# Reading a minibinder interface on the toxin RelE

The target is the addiction module toxin RelE from Lactobacillus: MCKKKLKFEMYERLNGHNEFYEYLNSLTVKEQAKLLSLIKQVELNGISVAVQQHWIGVIDSDIFKLRARFSNKRMRGLYFHVDDGKYVITHGFSKTTKKMPLRENKHAHDIRNEYYERKNYE

The starting design is a 78-residue minibinder: SKREEVKERLREILAEQGKSLSDSQLDEVVDRIGARYRRFSDESLKQRLAEVLLQFGVSVSEETISELYEELKKYFDQ

Computed backbone of the complex, before any changes:
Amino acid sequence: MCKKKLKFEMYERLNGHNEFYEYLNSLTVKEQAKLLSLIKQVELNGISVAVQQHWIGVIDSDIFKLRARFSNKRMRGLYFHVDDGKYVITHGFSKTTKKMPLRENKHAHDIRNEYYERKNYE
Amino acid sequence: SKREEVKERLREILAEQGKSLSDSQLDEVVDRIGARYRRFSDESLKQRLAEVLLQFGVSVSEETISELYEELKKYFDQ
Repeated sequence: MCKKKLKFEMYERLNGHNEFYEYLNSLTVKEQAKLLSLIKQVELNGISVAVQQHWIGVIDSDIFKLRARFSNKRMRGLYFHVDDGKYVITHGFSKTTKKMPLRENKHAHDIRNEYYERKNYE
Repeated sequence: SKREEVKERLREILAEQGKSLSDSQLDEVVDRIGARYRRFSDESLKQRLAEVLLQFGVSVSEETISELYEELKKYFDQ
């Protein structure tokens, strides 16, 4: 069994929604497999390889994106780094234009804020 | 200063790979890695270093990340 260099977790909102899971369920089986395989490759190979392979990209100083494609479906998962080797995926969406939708960037930040507000309770 | 010395070592390593960062970007690298030093593992800090470089438009090999990190580690351990 190969050792992972990092771990992605899917965030569950305070309202009980796992938005990335819901996005995955909206995809075909082949699309799901491609996106999950991409995430696994990042976990196994690390960030430096993922950068060079264009599997990830930058949104801003806090938010990054996972990129997968199957046929004409351009799939994205937004994420942030939270702890030693631990990353949290906020949600997923399908990209329809070249430009990142501003709404999705804001949503990832809202989730990140919620994540840290919950951690402060603990 | 020790800080300027480590920044110059990072600049040299990056230059060998045809890459560069501004002085303020090098400061950010030192600060962002330092903020997690001692709390995070070496491997996690290398992953973070690759992320910080990506944010500045720089991509380098895993070997170069290790080389950069070793210089940062020397600086933080002083």

The target site has a nonpolar patch formed by I47, V51, I56, V58 and F64. Beside it lie H81 and Y87, with acidic D83 and D84 and basic K5 nearby. The binder meets this surface with helix 3, its flanking loops and the start of helix 4.

All structures and binding outcomes here are predictions, untested by experiment. Each mutant is made from the incumbent, the best design so far, and compared with it.

## The loop at D84 and the adjoining helix

Problem: What does F40W do in the binder loop before helix 3?

Solution: Predicted affinity increases greatly, and this mutant becomes the incumbent. Like phenylalanine, tryptophan rests against target H81, D83 and D84, but its larger ring probably covers them better. Elsewhere, binder E51 settles against target H81, while some contacts disappear, including binder S59's hydrogen bond to target Q52.

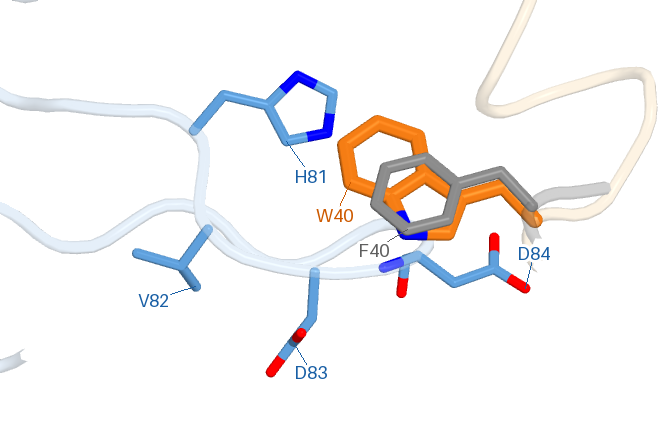
F40W, with the old side chain gray, the new one orange, and target H81, V82, D83 and D84 blue. Throughout, dashed lines are the polar contacts of just the one model drawn; the text goes by what most predictions agree on, which may be fewer bonds.

Problem: How does a small polar side chain, W40N, fare here?

Solution: It is computed to be unfavorable, so W40 stays. Asparagine trades the ring's packing for a hydrogen bond to the target D83 backbone. Binder R39 gains a salt bridge to D83, but binder S41 and S44 lose hydrogen bonds to target D84, suggesting that the ring helps seat the loop.

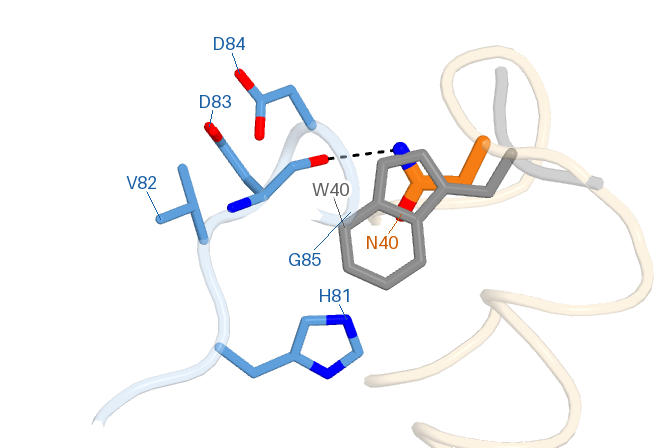
W40N beside target H81, D83 and D84.

Problem: What follows from Q55D, near the end of binder helix 3?

Solution: Predicted affinity decreases, and Q55 is kept. Glutamine touches target V58, S61 and F64 and hydrogen-bonds to the backbone of D60 and S61. Aspartate retains only V58, probably because it is shorter, lacks an amide donor and brings negative charge toward an acidic loop.

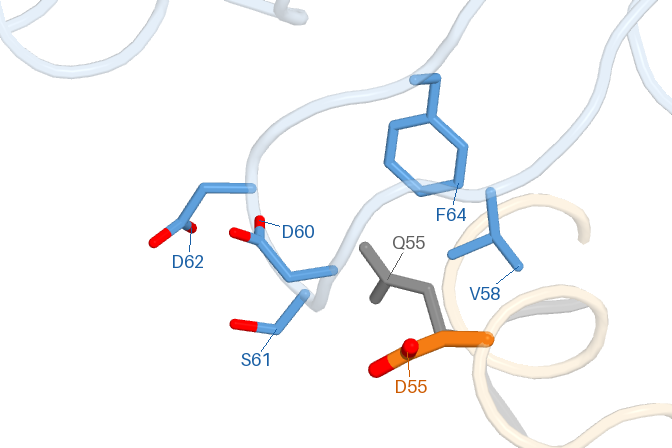
Q55D with target V58, D60, S61 and F64.

Problem: Back in the binder loop, what is the effect of S41K?

Solution: The replacement is computed to be unfavorable and is dropped. Its backbone still bonds to target D84, but serine's side-chain hydrogen bond gives way to simple contact. Lysine forms no salt bridge with the aspartate in the model, a reminder that opposite charges also need suitable geometry.

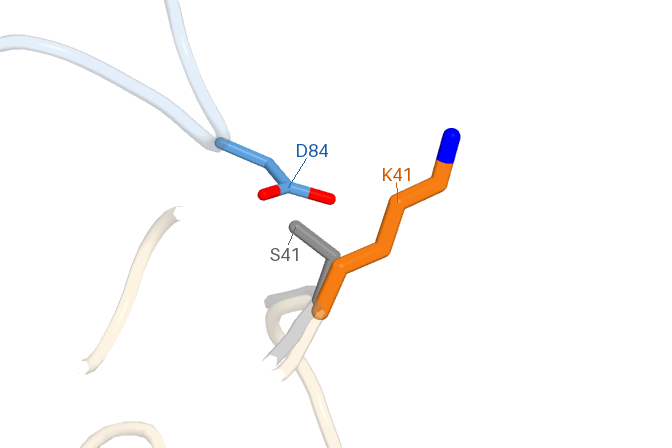
S41K next to target D84.

Problem: What happens when W40R puts arginine in the same loop?

Solution: Predicted affinity decreases sharply, and the incumbent stands. Tryptophan lies against target H81, D83 and D84, whereas this mutant cannot be placed reliably, so its contacts offer no explanation. The position may need a broad ring more than a charge complementary to the aspartates.

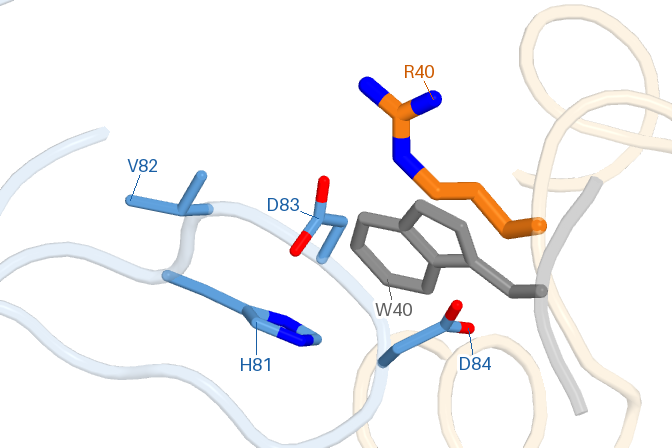
W40R near target H81, D83 and D84.

## Helix 3 and its surroundings

Problem: How does R48M+E51Q, in the middle of binder helix 3, compare?

Solution: The pair is computed to be unfavorable, and neither is retained. Methionine touches target H81 as arginine does. Glutamine keeps target I47 and F64 but exchanges glutamate's hydrogen bonds to H81 and Y87 for bonding to Y79. That exchange is a plausible cause, though the replacements are not tested separately.

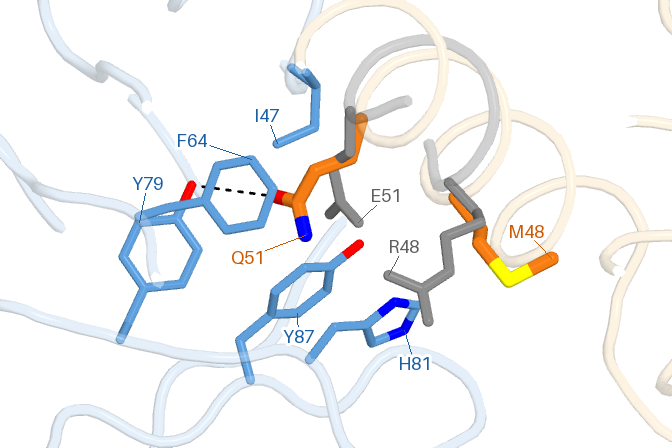
R48M+E51Q among target I47, F64, Y79, H81 and Y87.

Problem: Further along that helix, what does L54S+Q55E do?

Solution: There is a large decrease in predicted affinity, so L54 and Q55 remain. The incumbent's leucine nestles among target V51, I56, V58 and F64, while its glutamine bonds to the target backbone. No dependable bound arrangement emerges for the mutant. Serine probably leaves the nonpolar patch uncovered, and glutamate may be repelled by the acidic loop.

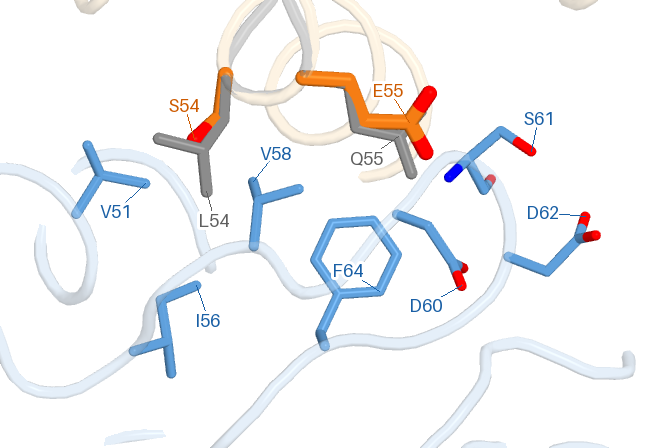
L54S+Q55E overlaid on the incumbent's pose, with target V51, I56, V58, D60, S61 and F64.

Problem: What comes of L54F+F76L, in binder helices 3 and 4?

Solution: Predicted affinity increases, and both replacements enter the incumbent. F54 keeps leucine's target partners, V51, I56, V58 and F64, and also reaches G57. Neither residue at binder position 76 makes lasting target contact. Fuller coverage of the patch is the likelier explanation, but an indirect contribution from F76L cannot be excluded.

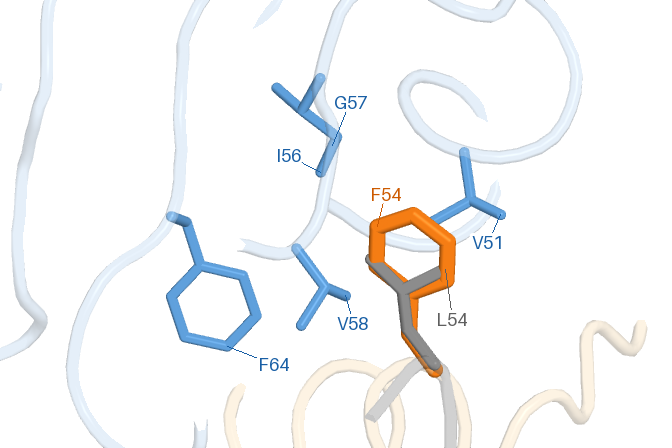
L54F with target V51, I56, G57, V58 and F64.

Problem: How does the binder respond to A50R+E62H, in helix 3 and at the start of helix 4?

Solution: This mutant is computed to be strongly unfavorable and is set aside. In the incumbent, A50 sits against target I47 and E62 forms a salt bridge with target K5. The mutant's placement is too uncertain to interpret. Crowding by arginine, loss of the negative charge, or both could be responsible.

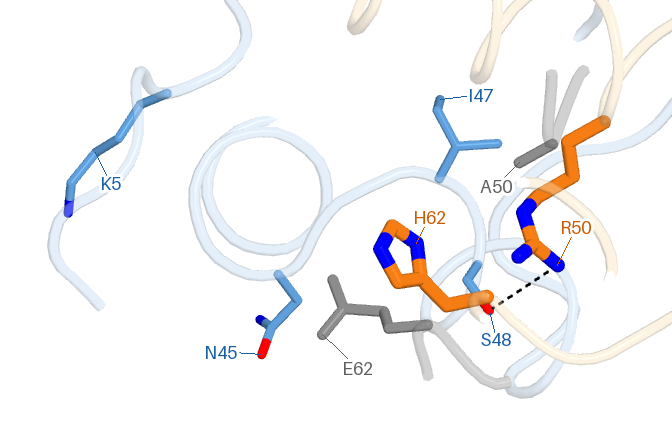
A50R+E62H near target K5, N45, I47 and S48.

Problem: What if R48F swaps a charge for a ring in binder helix 3?

Solution: The replacement is computed to be favorable and is carried forward. Arginine only grazes target F64 and H81, whereas phenylalanine rests against H81, plausibly because a flat ring suits the histidine. The backbone of binder V60 also gains a hydrogen bond to target S48, although binder S41 and S44 lose bonds to target D84 and G85, respectively.

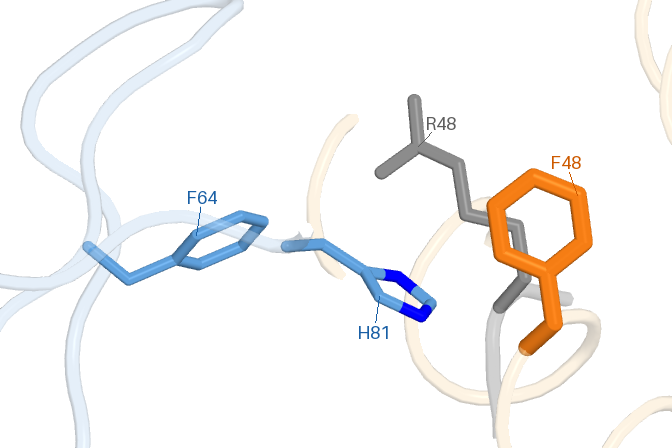
R48F beside target F64 and H81.

## The K5 edge and the surface around H81

Problem: One binder residue earlier, what does Q47W do?

Solution: Predicted affinity decreases greatly, so Q47 stays. Glutamine touches target K5 and L6 and hydrogen-bonds to the target I47 backbone. Tryptophan spreads across target K4, K5, L6, I47 and G85, but that bond disappears, as does binder E62's salt bridge to K5. The added surface apparently cannot repay these polar losses.

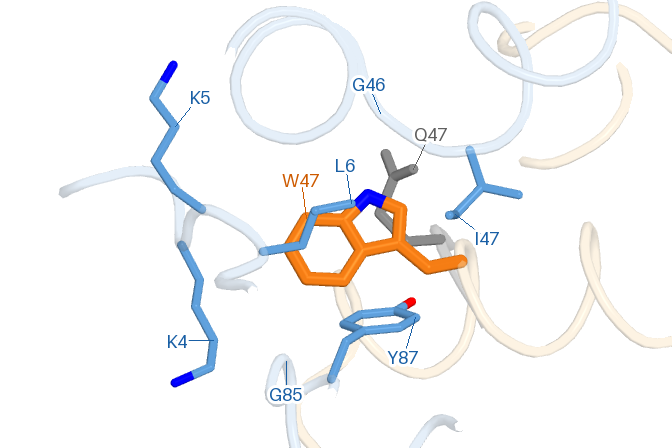
Q47W with target K4, K5, L6, I47 and G85.

Problem: How does W40N+S41R fare in the binder loop?

Solution: It is computed to be very unfavorable, leaving the incumbent unchanged. Beforehand, W40 covers target H81, D83 and D84, and S41 merely brushes D84. Afterward, the model finds no trustworthy placement. Losing the ring probably contributes, since W40N alone also lowers predicted affinity, but arginine's share is unknown.

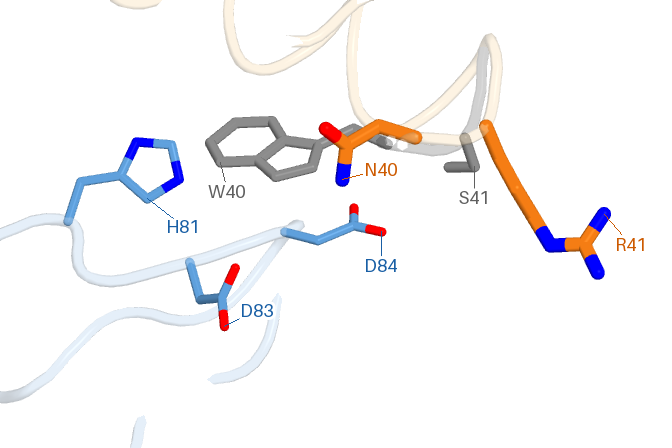
W40N+S41R superimposed on the incumbent's pose, beside target H81, D83 and D84.

Problem: What results from W40F+A50P, in the binder loop and helix 3?

Solution: Predicted affinity decreases steeply, and both replacements are discarded. F40 still meets target H81, D83 and D84, and P50 still meets target I47, while binder V60 loses its backbone bond to target S48. These contacts explain little. Proline may distort the helix, and W40F undoes an earlier predicted gain, so either could contribute.

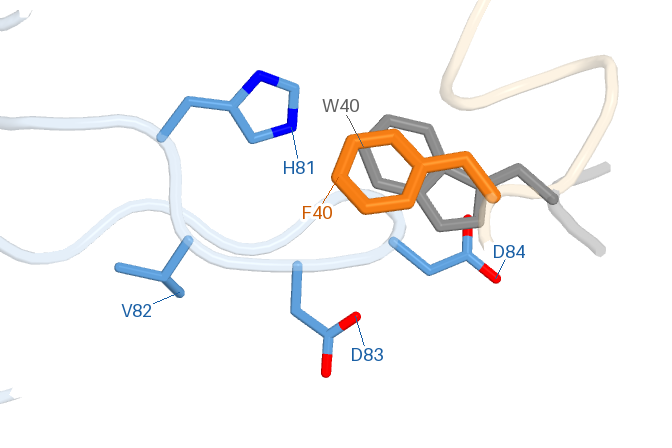
W40F next to target H81, V82, D83 and D84.

Problem: What is the effect of a nonpolar replacement, E51L, in binder helix 3?

Solution: The change is computed to be highly unfavorable, and E51 is retained. Leucine contacts target I47, F64 and Y87 but cannot reproduce glutamate's hydrogen bonds to H81 and Y87. The earlier mutant containing E51Q also loses them, suggesting that this spot needs a carboxylate despite its nonpolar neighbors.

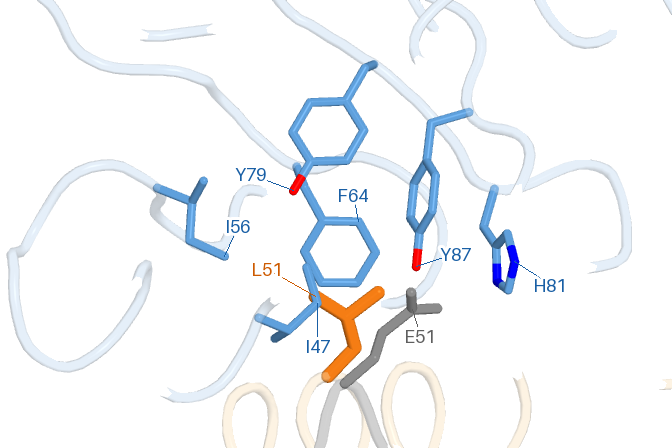
E51L among target I47, F64, H81 and Y87.

Problem: How does E43R+A50G, with both replacements in binder helix 3, compare?

Solution: Predicted affinity decreases markedly, so the incumbent keeps E43 and A50. Its glutamate only skims target K5, and its alanine lies against target I47. The mutant has no reliable bound position, so any explanation is tentative. Arginine may be repelled by target K3, K4 and K5, while glycine removes the methyl group facing I47 and may loosen the helix.

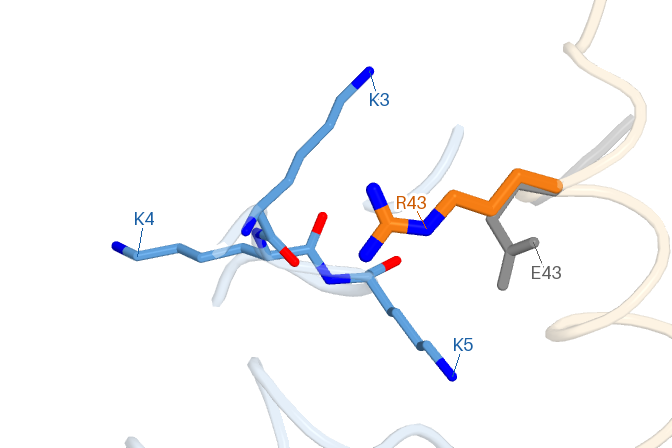
E43R laid over the incumbent's pose, near target K3, K4 and K5.

Problem: What does the charge reversal E62R do in binder helix 4?

Solution: A large decrease in predicted affinity keeps E62 in place. The salt bridge to target K5 becomes a close approach of positive charges, and binder V60 loses its backbone bond to target S48. Binder E43 now pairs with K5, apparently without making up the difference.

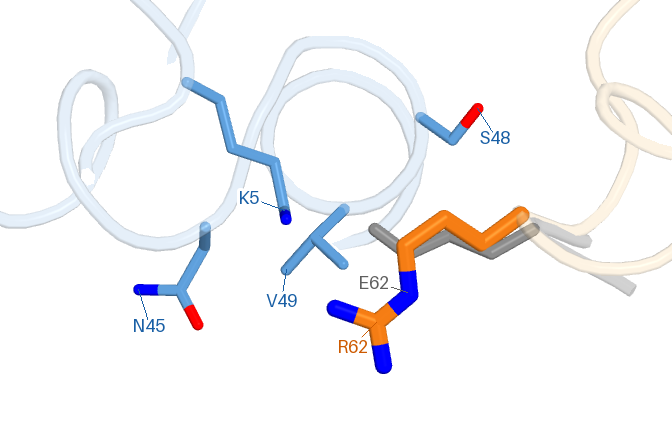
E62R with target K5, N45, S48 and V49.

## The whole interface

The best design overall carries F40W+R48F+L54F+F76L. Its predicted affinity is far above that of the starting design, and its interface is modelled with confidence.

Its sequence is: SKREEVKERLREILAEQGKSLSDSQLDEVVDRIGARYRRWSDESLKQFLAEVLFQFGVSVSEETISELYEELKKYLDQ

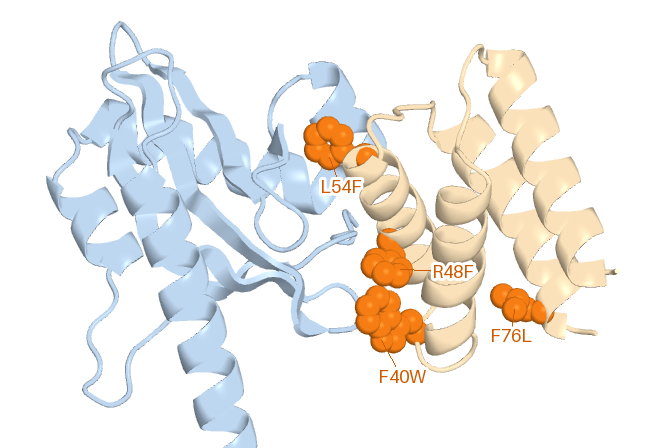
The final complex, with the target pale blue, the binder pale orange, and the side chains that differ from the start as orange spheres.

Against this target, the predictions favor aromatic side chains at three binder positions. W40 covers target H81, D83 and D84, F48 rests against H81, and F54 spans the nonpolar patch around V51, I56 and V58, although its benefit is seen only together with F76L. Nearby, the small binder A50 fits against target I47.

They also favor specific polar partners around those rings. Binder E51 offers a carboxylate to target H81 and Y87, and binder E62 pairs with target K5. The amides of binder Q47 and Q55 bond to the target backbone at I47 and S61, respectively. Binder S44 bonds to target D84, and the binder V60 backbone to target S48.

The predictions disfavor positive charge at binder positions 40, 41 and 62, even where target aspartates are close. They likewise disfavor a small polar residue at 40, an acid at 55, and nonpolar replacements that give up the hydrogen bonds at 47 or 51. Serine at 54 and arginine, proline or glycine at 50 also look best avoided, though each appears only alongside another replacement.